Mutating an antibody Fv against the cyanophage baseplate Pam3 plug gp18 domain-containing protein

The target, from Secundilactobacillus and possibly a single domain of the protein: MAQYDTIPCDPNQLPYEYTIIFDGKAYTLGFQYNEFSDQITVSISDDDGLIAREPLVLKQPIFQAVHYKDRLPLIELMPIDESGNEIEVNIDNLNLTVEIADTSTDLTDVGDDDG

The starting Fv, numbered sequentially along each chain: VH: EVQLQESGPSLVKPSQTLSLTCSVTGDSNSGGQLSWIRKFPGNKLEYMGYISLSGATIYHPSLKSRISITRDTSKNQHYLQLSSVTTEDTATYYCANKDLYYWGEGTLVTVSA VL: DIVLTQSPATLSVTPGDSVSLSCRASQSVRNRLHWYQQKSHESPRLLIKYTSESVSGIPSRFSGSGSGTDFTLSINSVETEDFGMYFCQQSIGAIYTFGGGTKLEIK

Predicted complex (target, then binder):
């Protein structure tokens, strides 16, 4: 059975941010609520500032390195709902039935290509 | 059955670096992700940080400048380093999986001159 | 930081009594509240996850309830092996926090 990590987000405290370190480099991962679009967005920043901000959309990967000329870590993050019953990511379901999965490494723990 | 075991020096001098190893045995699926927790005298538990399956780490903000969590997945070992220790870092140190379901036995580290 | 406040600090009971231990969060943790037992010289043991979900190998006399900010661990008919420390822990944020603990002791 595949086992996924999840990336934490506290939907009760938006905007919400924390430092996460990928491959030895520190980033700030931030989560925001856009009241005009009624969407939760996620941002990633480094010491030089904001790299990207993207909406959380079910089954849509975020921060893909190919779109950002390798400024971002080589990782696949994706909002998922394992129940199959949700149609969107929103304040009510995030960190309950919908989680941000780290799908890049759940079965690739030794000798896998990190690049 | 998954087993976790901490190892390392039990006595560390102030200003030195505390270094611990967590060895994971049994079902190796949980060997890629790990948390470190410490218990101070007086029963206060502090979550120190986490390394994910992808190798991403998240640290307690108060430890961010002093902590390093790394791993060697080929050895099923995880490493904690805490630099510039003081007597306030005296605690029992545990490794555990992300859900804090599997815990190591814990190892007492005393920081004293 | 989310502060978890446990009460009472100490609960003295006779085996066979039923007890309730309280955990209050400084802000909502939704259902991301978990309970642990720790006996002297042992590691913490997960008893209840996600407020009320059972954990394999844990006796059914342990149950959890609550939501949001107020949570309860119930032990129905305490047994002698139940004496020790009990901690709540939240997992809603990036950094988990633990309550200060409740000591369950023999009267």
């Amino acid at each position: 059975m595949a086992q996924y990590d999840t990336i934490p987000c506290d939907p009760n405290q938006l905007p919400y941010e924390y430092t996460i370190i990928f491959d030895g480099k520190a980033y700030t991962l931030g989560f925001q609520y856009n009241e005009f679009s009624d969407q939760i967005t996620v941002s990633i920043s480094d010491d030089d500032g904001l790299i990207a901000r993207e909406p959380l959309v079910l089954k849509q990967p975020i921060f893909q390195a190919v779109h950002y000329k390798d400024r971002l870590p080589l990782i696949e993050l994706m909002p998922i709902d394992e129940s199959g019953n949700e149609i969107e990511v929103n304040i009510d379901n995030l960190n309950l039935t919908v989680e941000i999965a780290d799908t890049s490494t759940d079965l690739t723990d030794v000798g896998d290509d990190d690049g | 059955e998954v087993q976790l075991q901490e190892s390392g020096p039990s006595l560390v001098k102030p200003s030195q670096t505390l270094s611990l190893t967590c060895s994971v045995t049994g079902d190796s699926n949980s060997g890629g992700q790990l948390s470190w927790i410490r218990k101070f005298p007086g029963n206060k538990l502090e979550y120190m940080g986490y390394i994910s399956l992808s190798g991403a780490t998240i640290y307690h903000p108060s430890l961010k400048s002093r902590i390093s969590i790394t791993r060697d997945t080929s050895k099923n070992q995880h490493y904690l380093q805490l630099s510039s220790v003081t007597t306030e870092d005296t605690a029992t140190y545990y490794c555990a999986n992300k859900d804090l379901y599997y815990w190591g036995e814990g190892t007492l580290v005393t920081v004293s001159a | 930081d989310i502060v978890l406040t446990q009460s009472p600090a100490t609960l003295s009971v006779t085996p066979g009594d039923s007890v309730s231990l309280s955990c209050r969060a400084s802000q909502s943790v939704r259902n991301r509240l978990h309970w642990y037992q720790q006996k002297s010289h042992e590691s913490p043991r997960l008893l209840i996850k996600y407020t009320s979900e059972s954990v394999s190998g844990i006796p059914s006399r342990f149950s959890g309830s609550g939501s949001g900010t107020d949570f309860t661990l119930s032990i129905n008919s305490v047994e002698t092996e139940d004496f020790g420390m009990y901690f709540c822990q939240q997992s809603i944020g990036a950094i988990y926090t633990f309550g200060g603990g409740t000591k369950l002791e023999i009267k």

All structures and binding effects described here came from computational prediction, and none was measured.

Round 1 introduced heavy-chain p.Ala56Met and light-chain p.Ile92Arg into the starting design, the initial template. So edited, the binder was predicted to bind far less strongly, and the pair was dropped. Heavy-chain Ala56 had nestled against target Ile20 and Phe22, while light-chain Ile92 had rested on target Asp10 and hydrogen-bonded through its backbone to Asn95. The mutant could not be placed reliably on the target. Both new side chains were longer, so crowding was plausible, but neither could be blamed individually.

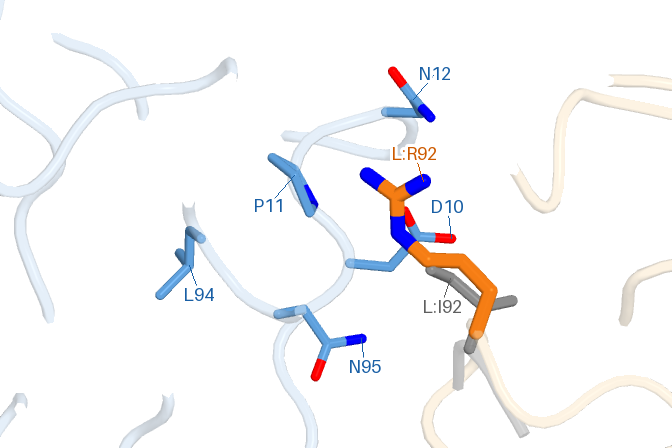
Light-chain p.Ile92Arg near target Asp10, Asn12 and Asn95, with the old side chain in gray, the new one in orange and target residues in blue. Dashes in these pictures mark polar contacts in a single prediction; the text goes by what most predictions agree on, which may be fewer bonds.

In round 2, heavy-chain p.Tyr50Thr appeared roughly neutral for predicted binding and was not adopted. Tyr50, in CDR-H2, had formed a hydrogen bond with target Asp5. The shorter threonine made no lasting contact with the target, which suggested that this bond contributed little.

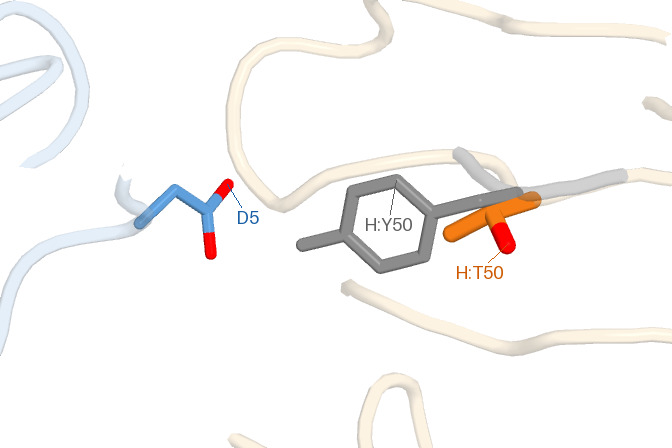
Heavy-chain p.Tyr50Thr with target Asp5.

Round 3 combined heavy-chain p.Thr57Ala with light-chain p.Arg32Asp. Predicted affinity fell sharply, and the template stayed. Heavy-chain Thr57 had shared a main-chain hydrogen bond with target Ile21. Light-chain Arg32, in CDR-L1, had lain against target Asn95, hydrogen-bonded to it and formed a salt bridge with Glu99. No dependable complex emerged for the mutant. Alanine could in principle have kept a main-chain bond, so the charge reversal beside Glu99 was the likelier culprit, though it was not tested alone.

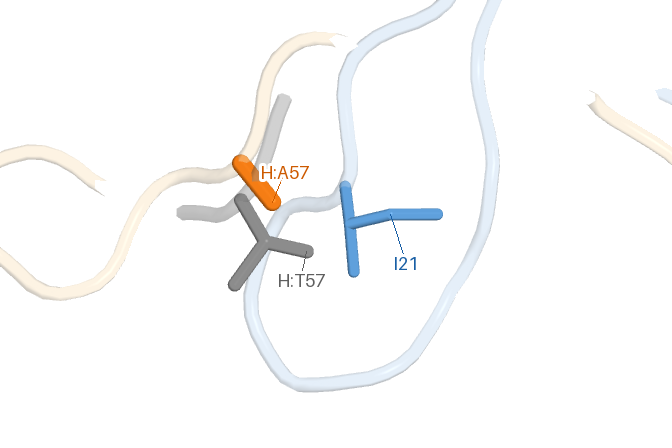
Heavy-chain p.Thr57Ala with target Ile21.

The round 4 mutant, carrying heavy-chain p.Ser28Thr and light-chain p.Gly93Ser, was expected to bind much less avidly than the template and was discarded. Heavy-chain position 28 had no persistent target contact with either residue. Light-chain Gly93 had grazed target Pro8 and Tyr16, and serine grazed these and Asp10. The contacts did not explain so large a loss. Glycine may have permitted a CDR-L3 backbone shape that serine disfavored.

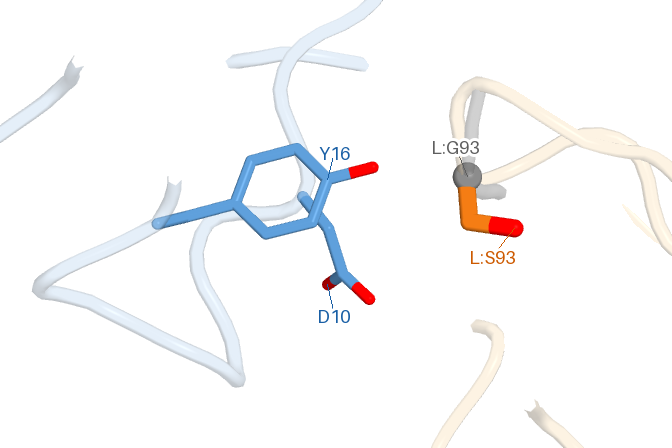
Light-chain p.Gly93Ser with target Asp10 and Tyr16.

With heavy-chain p.Leu53Ile in round 5, the binder was predicted to bind about as strongly as before, and leucine was retained. Both residues lay against target Asp5 and Thr105 and made a backbone hydrogen bond to Asp5. Moving the branch point of this hydrophobic side chain apparently mattered little.

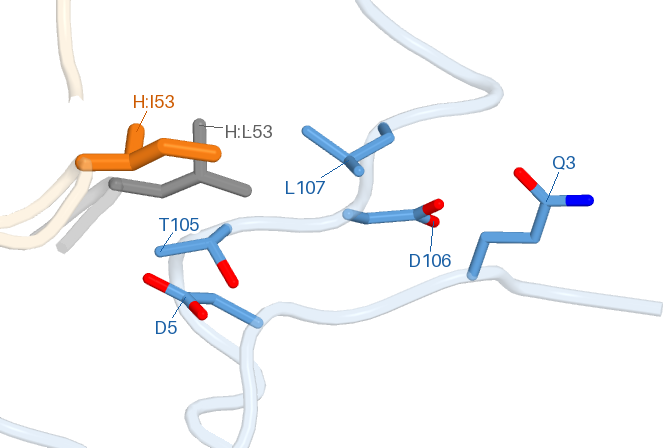
Heavy-chain p.Leu53Ile near target Asp5, Thr105 and Leu107.

In round 6, heavy-chain p.Gln33His together with light-chain p.Arg30Trp appeared to compromise predicted binding severely, and neither was kept. Heavy-chain Gln33 had only brushed target Asp5. Light-chain Arg30 had leaned on target Pro11 and hydrogen-bonded to the backbone of Ile91, Asp92 and Leu94. The mutant's position on the target was uncertain. Arginine can donate hydrogen bonds to several carbonyls at once and tryptophan cannot, a reasonable explanation that left the histidine's share unknown.

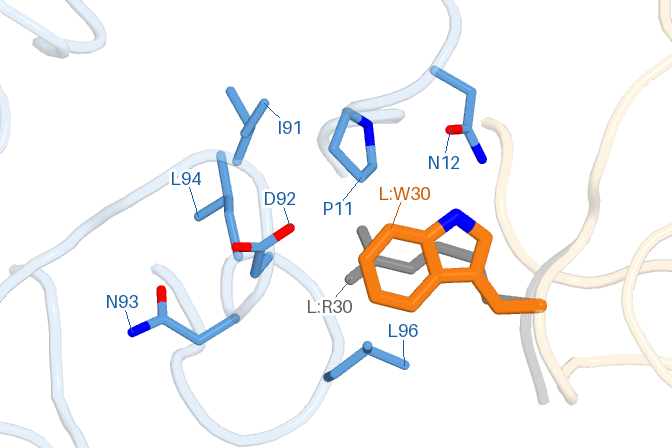
Light-chain p.Arg30Trp near target Pro11, Ile91, Asp92 and Leu94.

Round 7 tested light-chain p.Ile92Leu. Predicted affinity went down, so isoleucine stayed. Leucine preserved the contact with target Asp10 and the backbone hydrogen bond to Asn95, and it also settled against Asn95. The contacts therefore did not account for the decline. Isoleucine's branching near the backbone may have suited the CDR-L3 loop better.

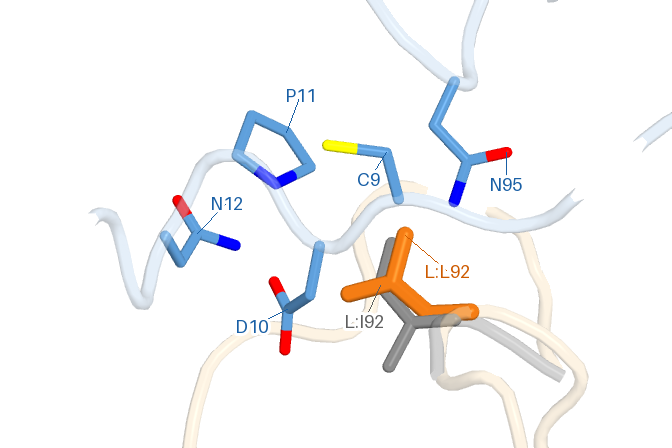
Light-chain p.Ile92Leu near target Asp10, Pro11 and Asn95.

The round 8 mutant, with heavy-chain p.Gly55His and p.Ala56Lys, was expected to bind far less avidly than the template and was set aside. Gly55 had skimmed target Ile21, and Ala56 had sat against Ile20 and Phe22. No trustworthy binding arrangement was found. The pair brought bulk and charge to a hydrophobic patch previously met by very small residues. As in round 1, enlarging position 56 accompanied a large loss, but again alongside another change.

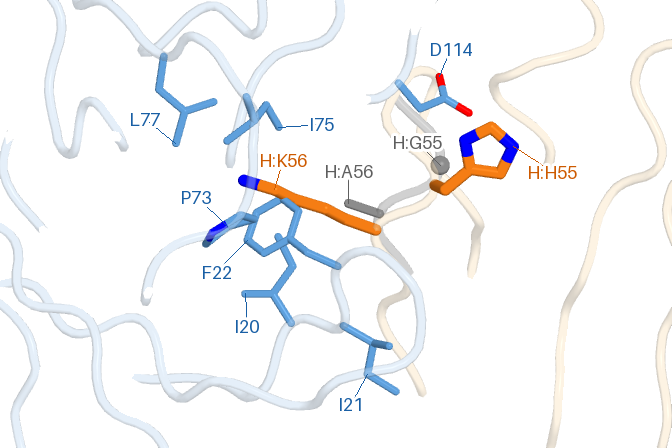
Heavy-chain p.Gly55His and p.Ala56Lys, overlaid on the earlier design's pose, near target Ile20, Ile21 and Phe22.

Edited with heavy-chain p.Ser54Leu and light-chain p.Arg32Asn in round 9, the binder was predicted to bind much less strongly, leaving the template unchanged. Heavy-chain Ser54 had hydrogen-bonded to target Asp102, and light-chain Arg32 had engaged target Asn95 and Glu99. The mutant could not be positioned with confidence. Leucine lacked serine's hydroxyl, and asparagine lacked arginine's reach and charge. The parallel with round 3 cast suspicion on the loss of Arg32 without isolating it.

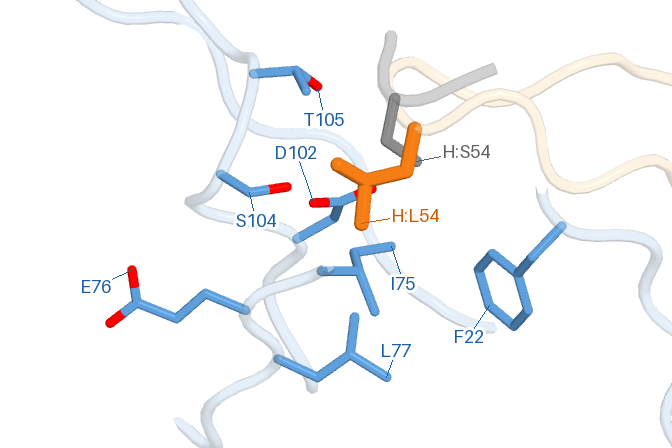
Heavy-chain p.Ser54Leu, overlaid on the earlier design's pose, near target Phe22, Ile75 and Asp102.

In round 10, heavy-chain p.Tyr59Asn with light-chain p.Ile92Lys appeared to weaken predicted binding greatly, and both were dropped. Heavy-chain Tyr59 had covered target Ile21, and light-chain Ile92 had contacted target Asp10 and Asn95. The modelled complex was again unreliable. Asparagine offered little nonpolar surface in place of the ring. Lysine might have looked attractive beside an aspartate, but no replacement of Ile92, charged or hydrophobic, had appeared in an improved design.

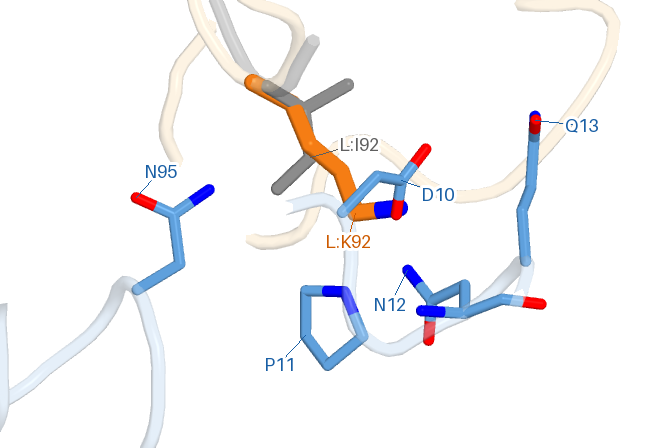
Light-chain p.Ile92Lys, overlaid on the earlier design's pose, near target Asp10, Asn12 and Asn95.

Round 11 tested heavy-chain p.Ala56Ser. Predicted affinity stayed about the same, and alanine was kept. Serine fitted against target Ile20 and Phe22 as alanine had, while light-chain Ile92 gained contact with target Asn95. Read beside the methionine and lysine variants, this suggested that small size mattered more at position 56 than strict hydrophobicity.

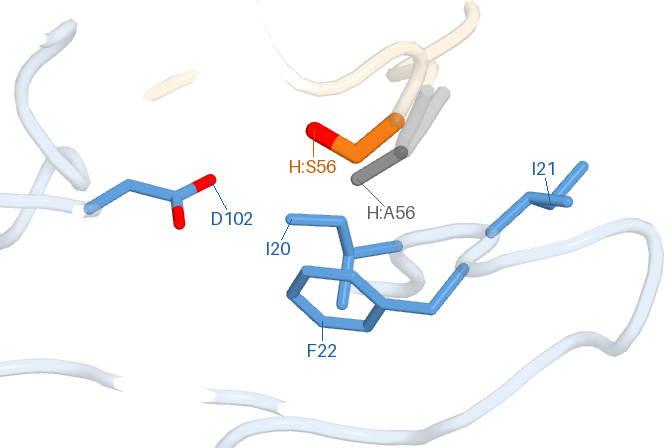
Heavy-chain p.Ala56Ser near target Ile20 and Phe22.

The round 12 mutant, with heavy-chain p.Gln33Arg and p.Ser52Met, was expected to bind more avidly than the template and became the new template. Gln33 in CDR-H1 had only brushed target Asp5, whereas arginine formed a salt bridge with it and lay against Leu107. Ser52 in CDR-H2 had been marginally close to target Asp5 and Asp102, whereas methionine pressed against Asp5 and Ile7. Heavy-chain Ser54 lost its hydrogen bond to target Asp102. Charge pairing and added nonpolar burial probably outweighed that loss, though the credit could not be divided between the mutations.

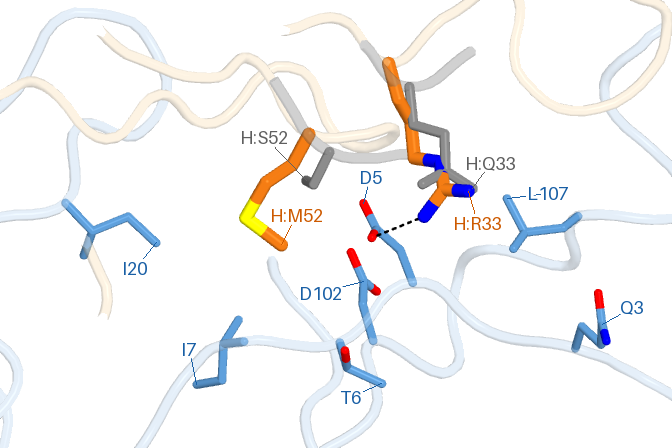
Heavy-chain p.Gln33Arg and p.Ser52Met near target Asp5, Ile7 and Leu107.

With light-chain p.Val55Leu in round 13, the binder was predicted to bind about as strongly as the new template, and the mutation was not carried forward. Neither residue at this CDR-L2 position made sustained contact with the target. Elsewhere, heavy-chain Asn29 met target Val110 and heavy-chain Arg33 gained a salt bridge with target Asp112, without evident benefit.

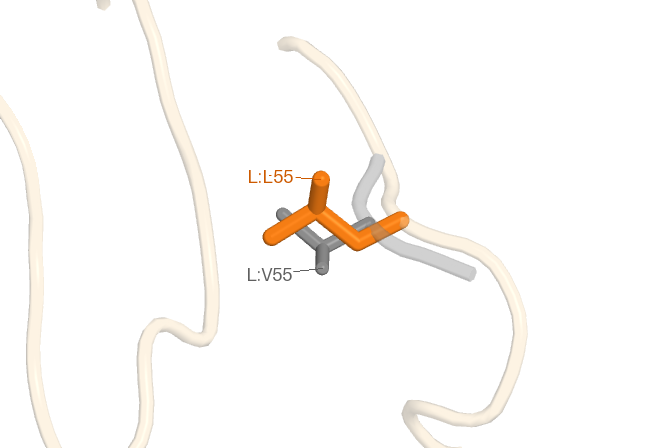
Light-chain p.Val55Leu, with no target residue near enough to be drawn.

In round 14, heavy-chain p.Ser54Met appeared to boost predicted binding and joined Arg33 and Met52 in the template. Ser54 had by then only skirted target Phe22, Ile75, Asp102 and Thr105. Methionine made firm contact with Phe22 and Asp102, and its flexible chain probably filled space beside the aromatic ring. Heavy-chain Tyr50 lost its hydrogen bond to target Asp5, which round 2 had suggested was dispensable. Leucine at position 54 had been tried in a different template and with Arg32 replaced, so round 9 had not ruled out a hydrophobic residue here.

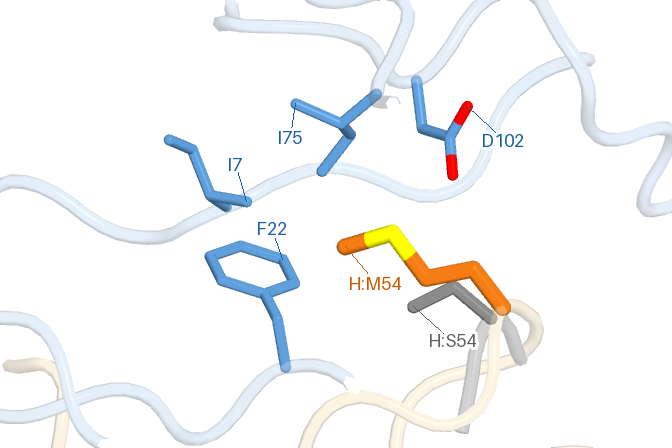
Heavy-chain p.Ser54Met near target Phe22, Ile75 and Asp102.

Round 15 tested light-chain p.Ser28Asn. Predicted affinity was essentially unchanged, and serine remained. Ser28, in CDR-L1, had hydrogen-bonded through its backbone to target Asn12, which asparagine touched only lightly. That bond seemed to carry little weight.

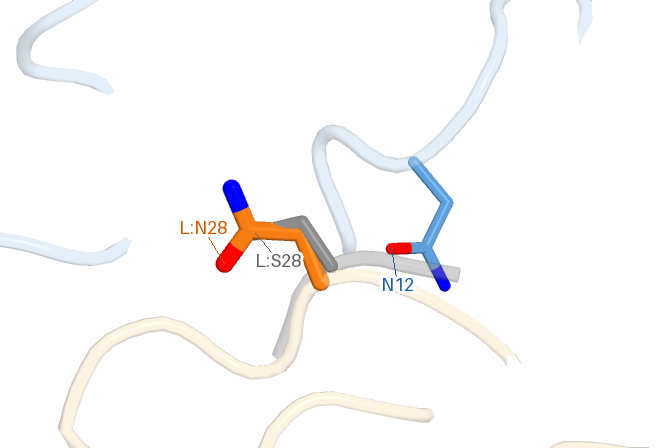
Light-chain p.Ser28Asn with target Asn12.

The round 16 mutant, with heavy-chain p.Arg33Asn and p.Asp99Glu, was expected to bind less avidly than the template and was not kept. Asparagine hydrogen-bonded to target Asp5 but gave up arginine's salt bridge and its contact with Leu107. In CDR-H3, Asp99 had grazed target Asp114, and glutamate held no regular contact. Heavy-chain Met52 regained contact with target Asp5, and heavy-chain Lys98 formed a salt bridge with Asp5 and a hydrogen bond to the Thr6 backbone, evidently without compensating. The result supported a long, positive side chain at position 33, although the glutamate may have contributed.

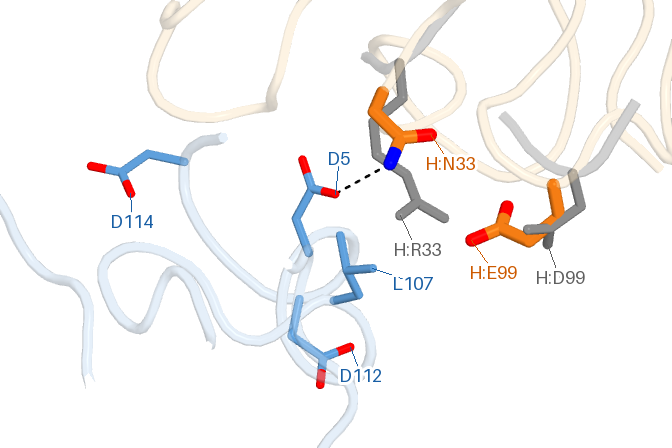
Heavy-chain p.Arg33Asn and p.Asp99Glu near target Asp5, Leu107 and Asp114.

Edited with heavy-chain p.Ile58Tyr in round 17, the binder was predicted to bind less strongly, so isoleucine stayed. Ile58 had fitted against target Pro8, Tyr18 and Ile20. Tyrosine kept Pro8 and Tyr18 but lost Ile20, and heavy-chain Met54 came away from target Phe22. Meanwhile, heavy-chain Tyr50 and Lys98 gained polar bonds to target Asp5, and Lys98 also to the Thr6 backbone. The ring probably disturbed the close hydrophobic fit of CDR-H2, which was apparently worth more than those bonds.

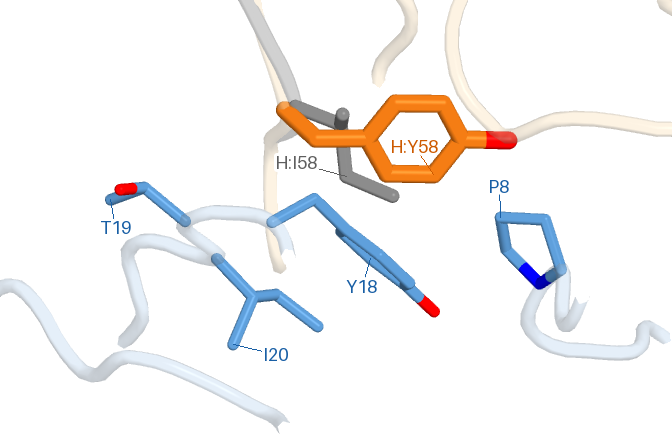
Heavy-chain p.Ile58Tyr near target Pro8, Tyr18 and Ile20.

In round 18, heavy-chain p.Thr57Ser with light-chain p.Gly93Pro appeared to compromise predicted binding heavily, and both were discarded. Heavy-chain Ser57 preserved the main-chain bond with target Ile21 and also lay against that residue. Light-chain Pro93 rested on target Pro8, which glycine had merely grazed. However, light-chain Gln27 no longer lay against target Gln13, and light-chain Ser28 and Arg30 lost their hydrogen bonds to target Asn12 and Ile91, respectively. Rigid proline may have reshaped CDR-L3 and shifted the neighboring CDR-L1. This agreed with round 4, though Gly93 was never changed alone.

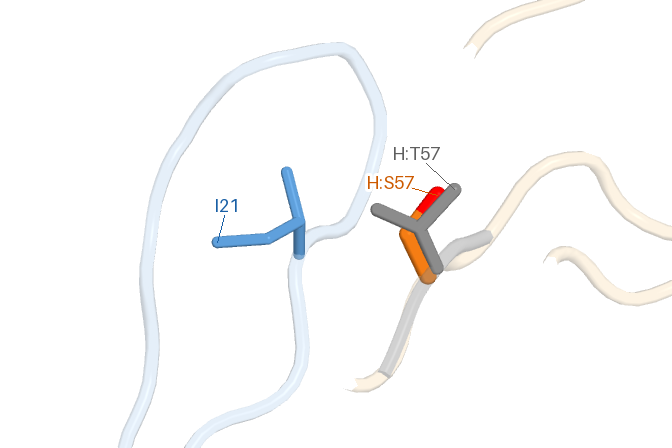
Heavy-chain p.Thr57Ser with target Ile21.

The best design overall was the round 14 template, carrying heavy-chain p.Gln33Arg, p.Ser52Met and p.Ser54Met. It was predicted to bind far better than the starting Fv, through a confidently modelled interface.

Its sequence was: VH: EVQLQESGPSLVKPSQTLSLTCSVTGDSNSGGRLSWIRKFPGNKLEYMGYIMLMGATIYHPSLKSRISITRDTSKNQHYLQLSSVTTEDTATYYCANKDLYYWGEGTLVTVSA VL: DIVLTQSPATLSVTPGDSVSLSCRASQSVRNRLHWYQQKSHESPRLLIKYTSESVSGIPSRFSGSGSGTDFTLSINSVETEDFGMYFCQQSIGAIYTFGGGTKLEIK

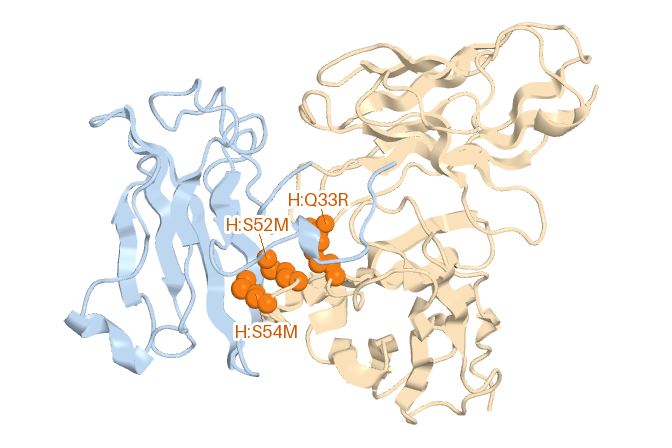
The whole final complex, with the target in pale blue, the binder in pale orange and the side chains that differ from the start as orange spheres.

The predictions favored a heavy chain that combined charge pairing with a close hydrophobic fit. Arg33 paired with target Asp5 and reached Leu107, Met52 met target Ile7, and Met54 met target Phe22 and Asp102. Position 53 accepted leucine or isoleucine, position 56 suited a small residue against target Ile20 and Phe22, and position 58 preferred isoleucine to tyrosine against target Pro8, Tyr18 and Ile20. The Thr57 backbone and the Tyr59 ring held target Ile21.

On the light chain, the predictions favored leaving the main contacts alone. Arg30 and Arg32 donated hydrogen bonds to the target backbone at Ile91, Leu94 and Asn95, although the Glu99 salt bridge was absent from the final model. Ile92 sat against target Asp10, Gly93 presumably kept its loop in shape, and Ala94 met target Pro8, Tyr16 and Tyr18.

The changes to avoid were an aromatic ring at heavy-chain 58 and replacement of light-chain Ile92, even by leucine. On the less certain evidence of paired mutations, the predictions also disfavored bulk at heavy-chain 55 and 56, and the loss of heavy-chain Arg33 or light-chain Arg30, Arg32 or Gly93. Predicted binding improved where residues that only just reached the target were lengthened into side chains matching the charge or nonpolar surface opposite them.